Scientist: The target is an Hpt domain-containing protein from unclassified Halobacteriovorax.

Target sequence: MIFVKADIDPELVSLIPDFIKYTLLDYEKLSSFYKLNDIGGMSSVCHTILGSAKSYGFFQLDQIVFNLQKALKDGDEDSLQKWFETLSRYAEFLKEQYC

Starting binder: QTEEEAEEELEEAYEYYLNVDEDSVSVEDLEETLEEIEEIFKEFGGSEKIRNIFFRFAPLLIQRMRRLRRQ

Folding the sequences together gives this model.
Amino acid sequence: MIFVKADIDPELVSLIPDFIKYTLLDYEKLSSFYKLNDIGGMSSVCHTILGSAKSYGFFQLDQIVFNLQKALKDGDEDSLQKWFETLSRYAEFLKEQYC
Amino acid sequence: QTEEEAEEELEEAYEYYLNVDEDSVSVEDLEETLEEIEEIFKEFGGSEKIRNIFFRFAPLLIQRMRRLRRQ
């Protein structure tokens, strides 16, 4: 996946710094659950991110986390690893572009 | 106001706007609500529950205000 910047609604721009901050904290929490193989914890964080990412114009984040959640639900370990690695690269992209 | 009280207010207000008739609410009501939830977020944004509701609630209010202003 080639990462591109979000399509941010101009009226939501003032919320983006905090949205990024807390999305990156959610990523760290999800990463911790991944290392512990805590499927319930990962699913909970996925649900949180999916609740808001699309509204702020972060469509690639929404796509990545949707596929991660699907892999959790399906018990598909290969897909889980793939999408977690993709999310990790996306988190670095967020840090570079918005931090 | 305590964090627990702020959580209850935020949850109740969010549920209200999810269910209210959009035509029964003025732009001024939406603006006032947005200011109120921004104050809650500034004071209690360390709470994960408050943060999660805030990031769902704020776009709802902002997008509804935009729709009403364009009518």

The structures and the binding outcomes drawn from them are all computed, not measured.

The binder's Ala58 only grazes target Leu15 and Tyr56. What's the verdict on alanine 58 to tyrosine?

Colleague: Favourable: predicted binding improves greatly, and this becomes the current lead. From helix 3, the ring rests against target Leu12 and Leu15, probably covering a hydrophobic patch that alanine is too small to fill. Binder Arg66 also gains a salt bridge to target Glu11.

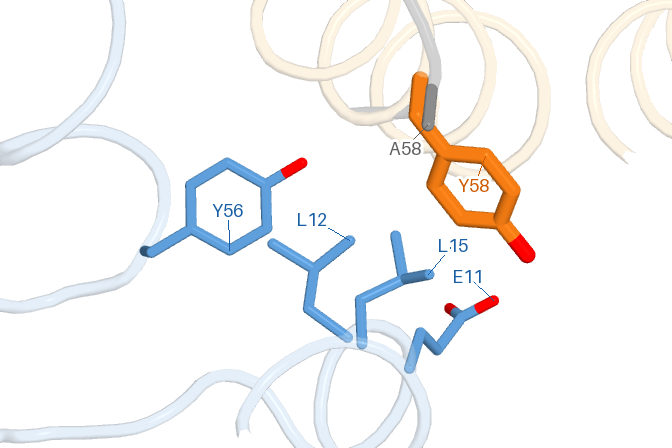
Alanine 58 (gray) to tyrosine (orange), with target Glu11, Leu12, Leu15 and Tyr56 in blue. These views use one predicted model apiece and draw its polar contacts as dashes; the text counts only contacts that most of the models share.

Scientist: With Tyr58 against those two target leucines, assess whether tyrosine 58 to leucine damages binding.

Colleague: It does; modelled binding suffers badly. Leucine reaches the same pair, though binder Phe41 loses contact with target Asp18. Being hydrophobic seems insufficient here, and tyrosine's shape or reach may matter.

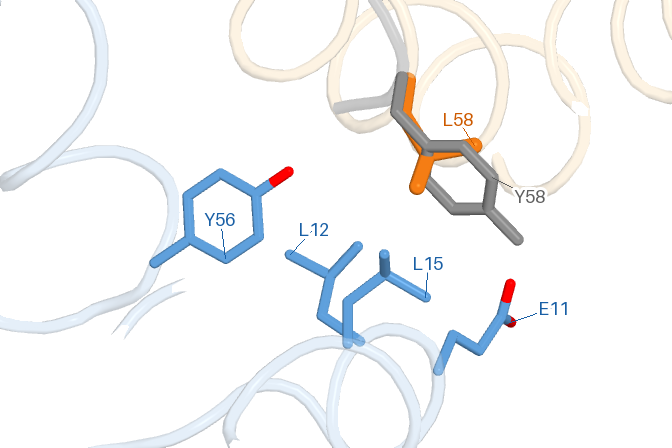
Tyrosine 58 to leucine, near target Leu12 and Leu15.

Scientist: Binder Arg56 hydrogen-bonds to target His47 and lies against Gly51. Say what arginine 56 to glycine does to the interaction.

Colleague: It loosens the predicted interaction sharply. The hydrogen bonds disappear, leaving a faint contact with target Gly51. Glycine's flexibility may also destabilise helix 3.

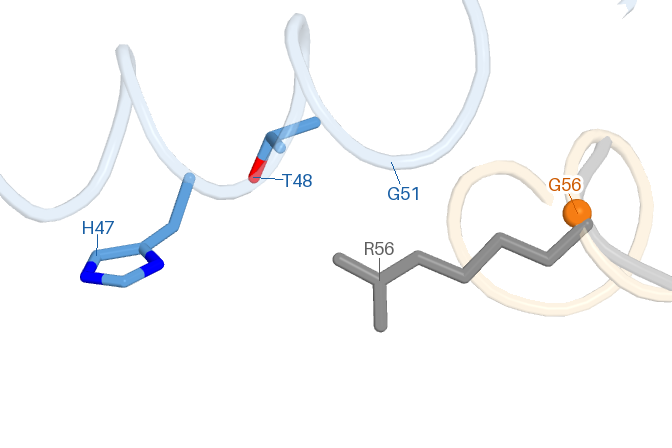
Arginine 56 to glycine, with target His47, Thr48 and Gly51.

Scientist: Starting from those same contacts, say whether arginine 56 to serine raises binding.

Colleague: It doesn't; it lowers predicted binding, though less than glycine does. Serine hydrogen-bonds to the backbone of target Gly51, perhaps partly offsetting the lost His47 bonds. Binder Phe41 also leaves target Asp18.

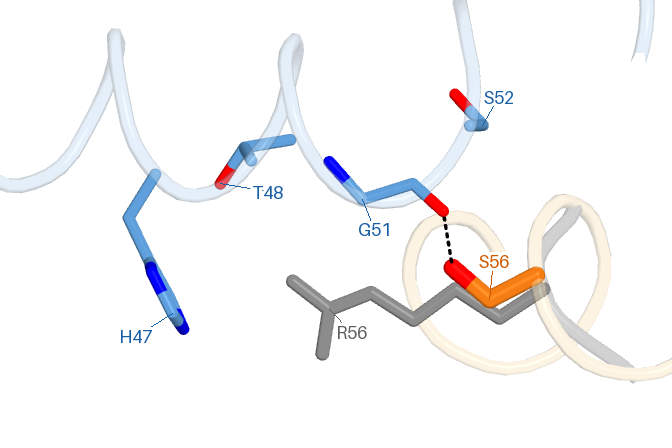
Arginine 56 to serine, with target His47, Gly51 and Ser52.

Scientist: Binder Phe55 nestles among target Asp18, Phe19, Tyr22 and Tyr56, with a backbone hydrogen bond to that last residue. How would phenylalanine 55 to lysine change the interaction?

Colleague: It would be expected to weaken it severely. No reliable bound arrangement emerges, so the new contacts are unknown. A flexible, charged side chain probably suits this aromatic pocket poorly.

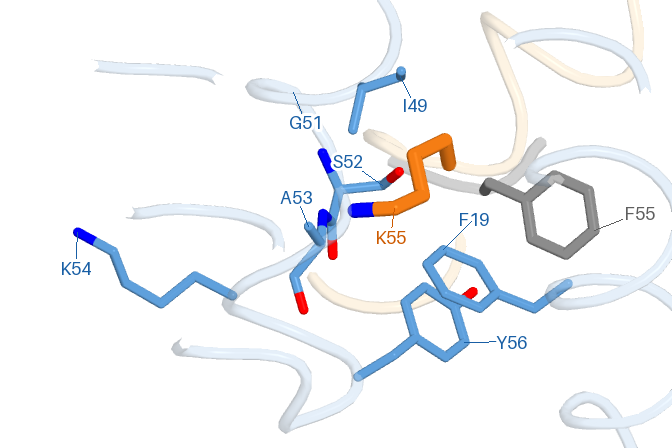
Phenylalanine 55 to lysine, laid onto the earlier design's pose, with target Phe19, Ser52 and Tyr56.

Scientist: Ser47 sits in a binder loop without lasting target contact. What's the verdict on serine 47 to asparagine?

Colleague: Favourable: computed binding improves, so Asn47 joins Tyr58 in the current lead. Asparagine makes no consistent contact either, so the contacts don't explain the gain.

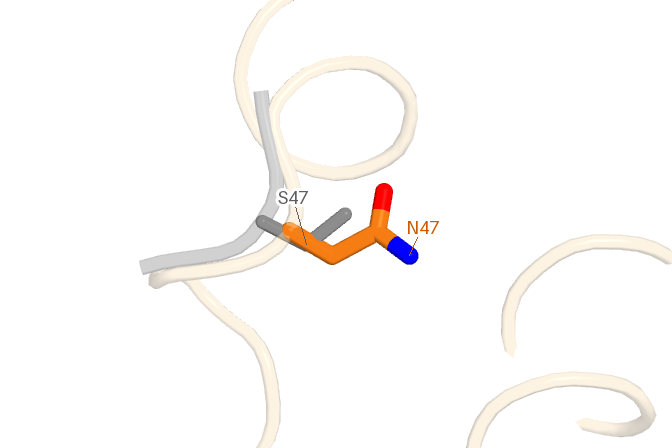
Serine 47 to asparagine, with no target residue close enough to draw.

Scientist: Binder Arg51 leans on target Tyr22, binder Asn52 hydrogen-bonds to target Thr48, and Tyr58 covers the target leucines. Assess whether combining arginine 51 to leucine, asparagine 52 to glutamate and tyrosine 58 to isoleucine damages binding.

Colleague: It does; predicted binding suffers greatly. Leu51 keeps target Tyr22, Glu52 touches target Thr48 without the hydrogen bond, and Ile58 retains only target Leu15. Those losses may contribute, although binder Ile62 picks up target Leu12. No single replacement can be blamed.

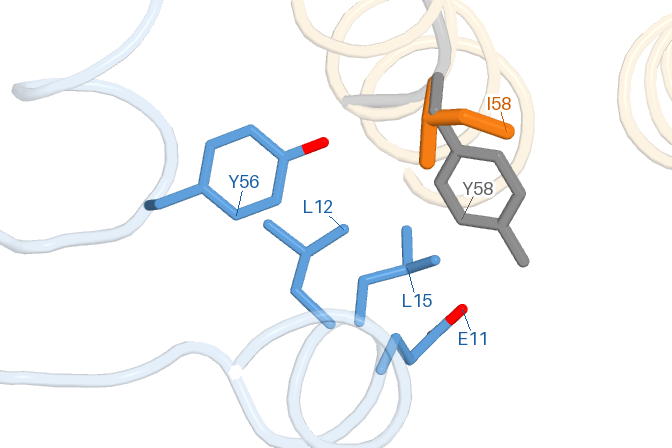
Tyrosine 58 to isoleucine, near target Leu12 and Leu15.

Scientist: Binder Glu48 pairs with target Lys29 near the like-charged Asp26, Phe55 occupies its pocket, and binder Arg56 now just contacts target Gly51. What do glutamate 48 to tryptophan, phenylalanine 55 to leucine and arginine 56 to threonine do together?

Colleague: They loosen the modelled interaction markedly. Trp48 finds no stable partner, Leu55 holds only target Tyr56, and Thr56 skims target Gly51 and Ser52. Losing both a salt bridge and much of the pocket contact is a plausible cause.

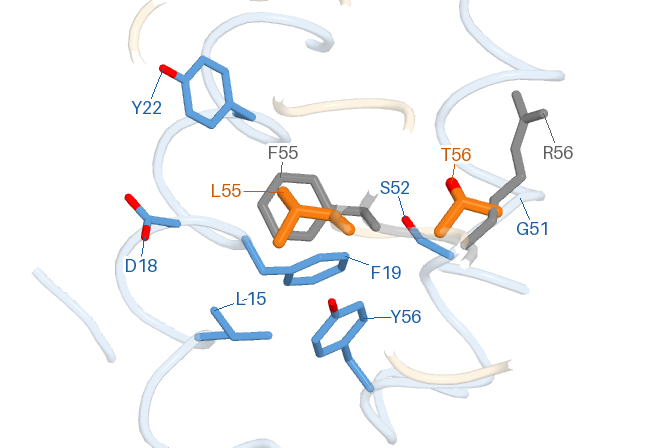
Phenylalanine 55 to leucine and arginine 56 to threonine, with target Phe19, Tyr22, Gly51 and Tyr56.

Scientist: Binder loop residue Val20 has no regular target partner, while Asn52 bonds to target Thr48 and Tyr58 meets the leucines. Say whether valine 20 to alanine, asparagine 52 to threonine and tyrosine 58 to alanine together raise binding.

Colleague: They don't; predicted binding falls steeply. Ala20 stays unengaged, Thr52 only brushes target Thr48, and Ala58 scarcely reaches target Leu15 and Tyr56. Binder Ile62 gains target Leu12, but undoing the earlier tyrosine gain probably contributes to the fall.

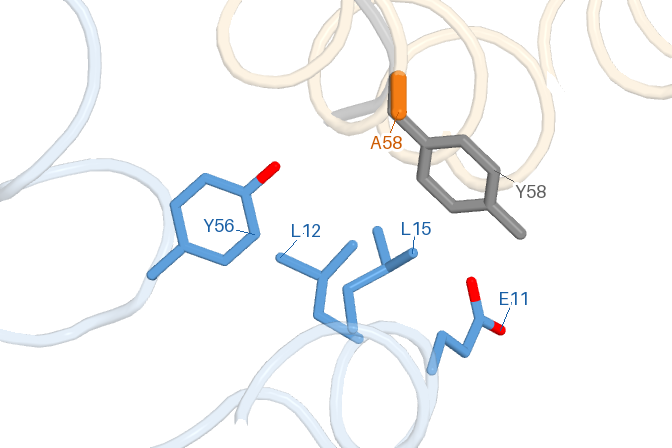
Tyrosine 58 to alanine, near target Leu12, Leu15 and Tyr56.

Scientist: Back in the aromatic pocket around binder Phe55, how would phenylalanine 55 to glutamine change the interaction?

Colleague: It would weaken it greatly, by prediction. Glutamine keeps target Asp18, Tyr22 and the backbone hydrogen bond, but loses the packing against target Phe19 and Tyr56. A polar amide apparently cannot stand in for the ring.

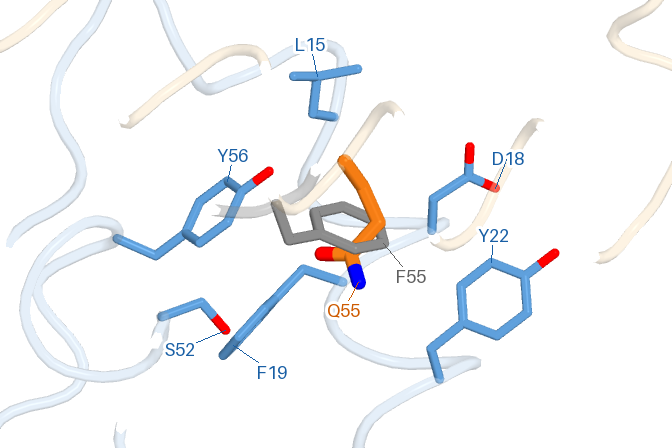
Phenylalanine 55 to glutamine, with target Asp18, Phe19, Tyr22 and Tyr56.

Scientist: Binder Asn52 has that hydrogen bond to target Thr48. What's the verdict on asparagine 52 to histidine alone?

Colleague: Unfavourable, with weaker predicted binding. Histidine touches Thr48 without bonding to it, suggesting that the smaller amide is better placed for the target's threonine.

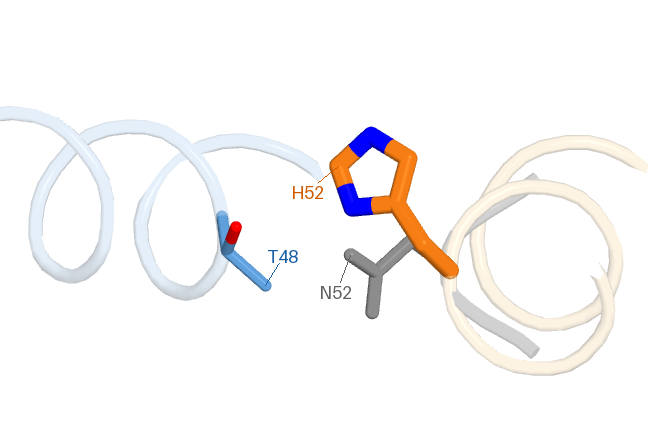
Asparagine 52 to histidine, beside target Thr48.

Scientist: Binder loop residue Gly45 grazes target Tyr22, Arg51 rests on it, and binder Arg66 bridges to target Asp9 and Glu11. Assess whether glycine 45 to asparagine, arginine 51 to tryptophan and arginine 66 to threonine together damage binding.

Colleague: They do; computed binding suffers heavily. Asn45 brushes target Asp18, Trp51 lies against target Lys21 and Tyr22, and Thr66 hardly reaches target Glu11. The lost salt bridges may matter, but this trial doesn't isolate them.

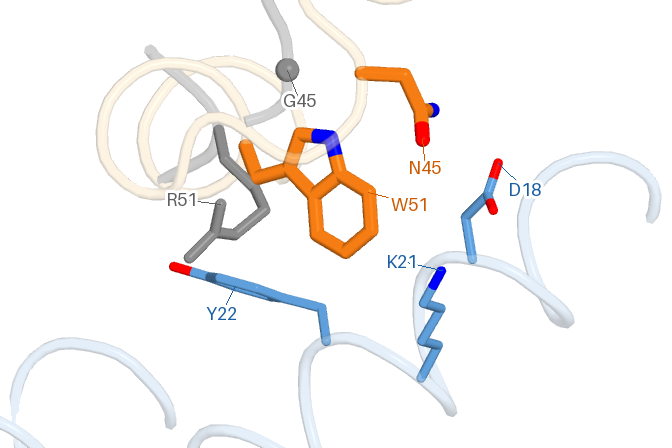
Arginine 51 to tryptophan and glycine 45 to asparagine, with target Asp18, Lys21 and Tyr22.

Scientist: The binder's Leu30 in helix 2 and Gly46 in the loop lack persistent target contacts, while Arg56 touches target Gly51. Say what leucine 30 to valine, glycine 46 to glutamate and arginine 56 to proline do together.

Colleague: They tighten the predicted interaction, and all three enter the current lead. Glu46 forms a salt bridge with target Lys21, Val30 stays unengaged, and Pro56 skims target Gly51 and Ser52. Binder Arg66 loses its bridge to target Glu11. The new charge pair may help, though the credit can't be separated. Evidently arginine isn't essential at 56 in this combination.

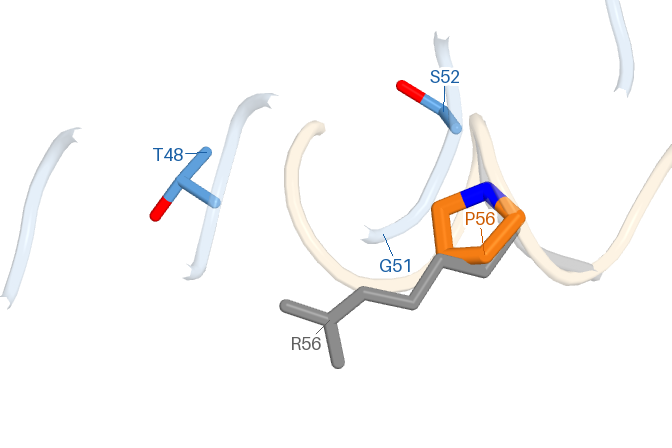
Arginine 56 to proline, with target Thr48, Gly51 and Ser52.

Scientist: Beside Phe55 in its pocket and the lightly touching Pro56, binder Pro59 fits against target Leu12, Ser55 and Tyr56. Do phenylalanine 55 to tyrosine, proline 56 to valine and proline 59 to arginine together raise binding?

Colleague: They don't; modelled binding drops sharply. Tyr55 trades target Asp18 and Tyr22 for Leu15 and Ser52, Val56 has no lasting contact, and Arg59 keeps proline's partners. Binder Phe41 and Glu48 gain contacts, while Glu46 loses its salt bridge. Together, these changes suggest the binder shifts into a poorer fit.

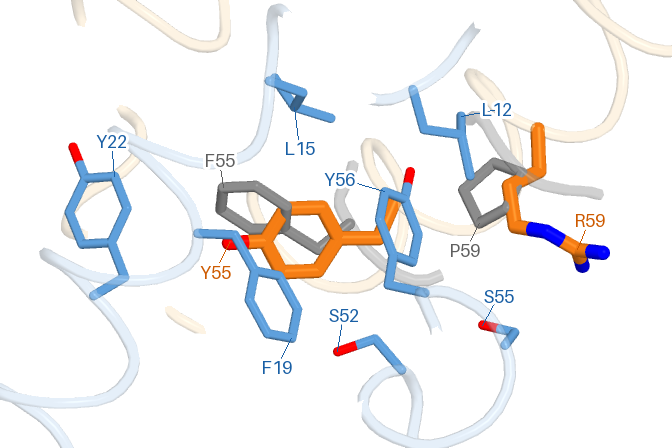
Phenylalanine 55 to tyrosine and proline 59 to arginine, with target Leu12, Phe19, Ser55 and Tyr56.

Scientist: In the current lead, Phe55 still contacts target Asp18, Phe19, Tyr22 and Tyr56. How would phenylalanine 55 to arginine change things?

Colleague: It would greatly weaken the predicted interaction. Arginine keeps target Phe19 and the backbone hydrogen bond, and adds a salt bridge to target Asp26. That apparently cannot repay the lost aromatic packing.

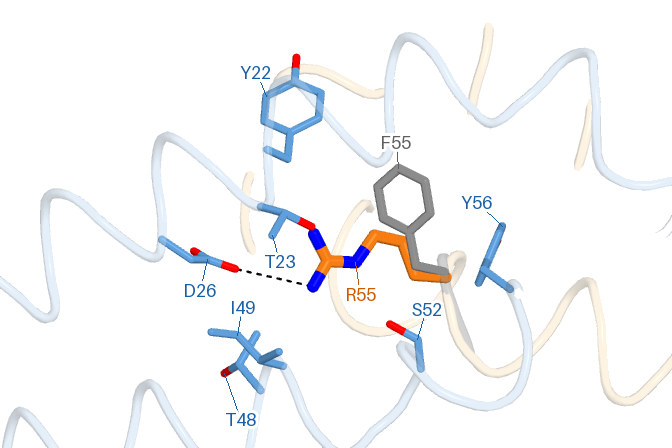
Phenylalanine 55 to arginine, with target Tyr22, Asp26 and Tyr56.

Scientist: Binder Tyr58 and Pro59 together cover target Leu12, Leu15, Ser55 and Tyr56, and binder Gln63 grazes target Asp9. What's the verdict on tyrosine 58 to aspartate, proline 59 to valine and glutamine 63 to histidine?

Colleague: Unfavourable, with far weaker predicted binding and no dependable bound arrangement. Putting a negative charge against leucines is probably costly, though the other replacements may contribute.

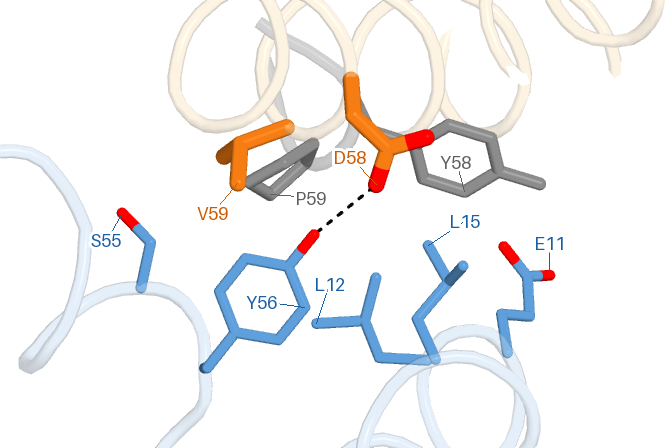
Proline 59 to valine and tyrosine 58 to aspartate, with target Leu12, Leu15, Ser55 and Tyr56.

Scientist: Binder Glu12, in helix 1, makes no sustained target contact. Assess whether glutamate 12 to aspartate damages binding.

Colleague: It doesn't; predicted binding is about the same, and the current lead keeps glutamate. Aspartate preserves the charge and also stays unengaged, which probably explains it.

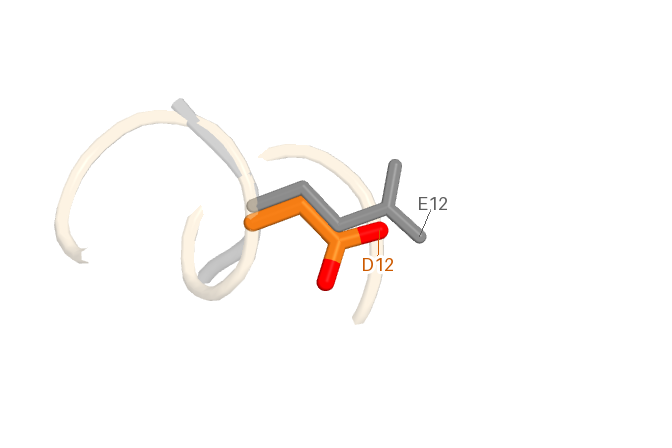
Glutamate 12 to aspartate, with no target residue close enough to draw.

Scientist: Binder Glu35, in helix 2, also lacks a regular target partner. Say what glutamate 35 to aspartate does.

Colleague: Nothing notable; the modelled interaction holds, and the replacement isn't kept. The shorter acid finds no partner either, so the interface is presumably undisturbed.

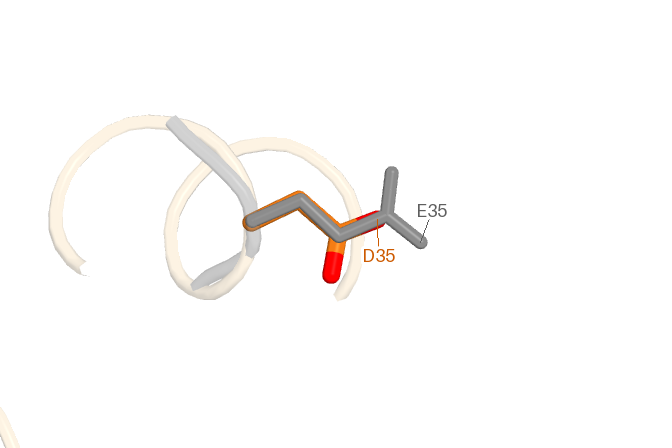
Glutamate 35 to aspartate, with no target residue near enough to show.

Scientist: Binder Glu46 pairs with target Lys21, Arg51 leans on target Tyr22, and Tyr58 covers the leucines. Say whether glutamate 46 to aspartate, arginine 51 to tyrosine and tyrosine 58 to phenylalanine together raise binding.

Colleague: They don't; predicted binding is far lower. Yet all three keep their partners, Asp46 adds a hydrogen bond to target Tyr22, and binder Asn52 and Pro56 settle against target Thr48 and Ser52, respectively. The contacts don't explain this loss.

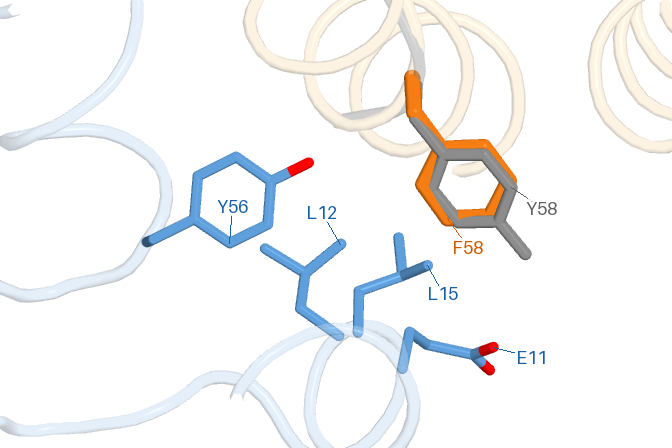
Tyrosine 58 to phenylalanine, near target Leu12 and Leu15.

Scientist: Which design comes out best overall?

Colleague: The one carrying leucine 30 to valine, glycine 46 to glutamate, serine 47 to asparagine, arginine 56 to proline and alanine 58 to tyrosine. It is predicted to bind far better than the start, with a confidently modelled interface.

Its sequence: QTEEEAEEELEEAYEYYLNVDEDSVSVEDVEETLEEIEEIFKEFGENEKIRNIFFPFYPLLIQRMRRLRRQ

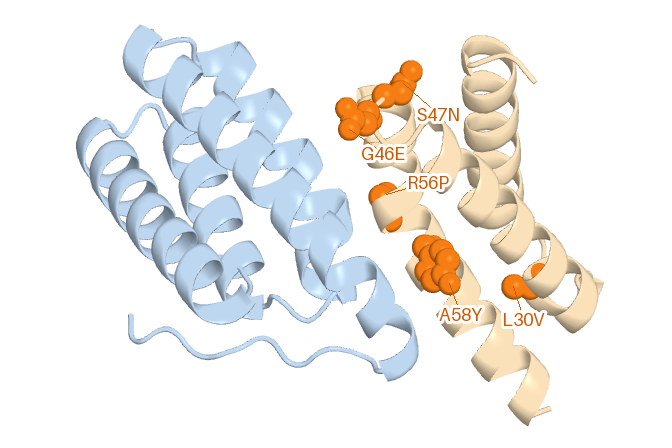
The whole final complex, with the target pale blue, the binder pale orange and the changed side chains as orange spheres.

Scientist: What does this target want from a binder?

Colleague: The predictions favour a hydrophobic face on helix 3: phenylalanine at 55 among target Phe19, Tyr22 and Tyr56, and tyrosine at 58 over target Leu12 and Leu15. Binder Phe54, Pro59 and Ile62 extend that face, though none is tested alone.

Around it, they favour asparagine at 47 and 52. The best design also sets Phe41 against target Asp18 and Arg51 against target Tyr22, and pairs opposite charges: binder Glu46, Glu48 and Arg66 with target Lys21, Lys29 and Asp9, respectively. The separate worth of those contacts is uncertain.

The predictions argue against lysine, arginine or glutamine at 55, small or aliphatic side chains at 58, histidine at 52, and glycine or serine at 56, where arginine or, in combination, proline serves.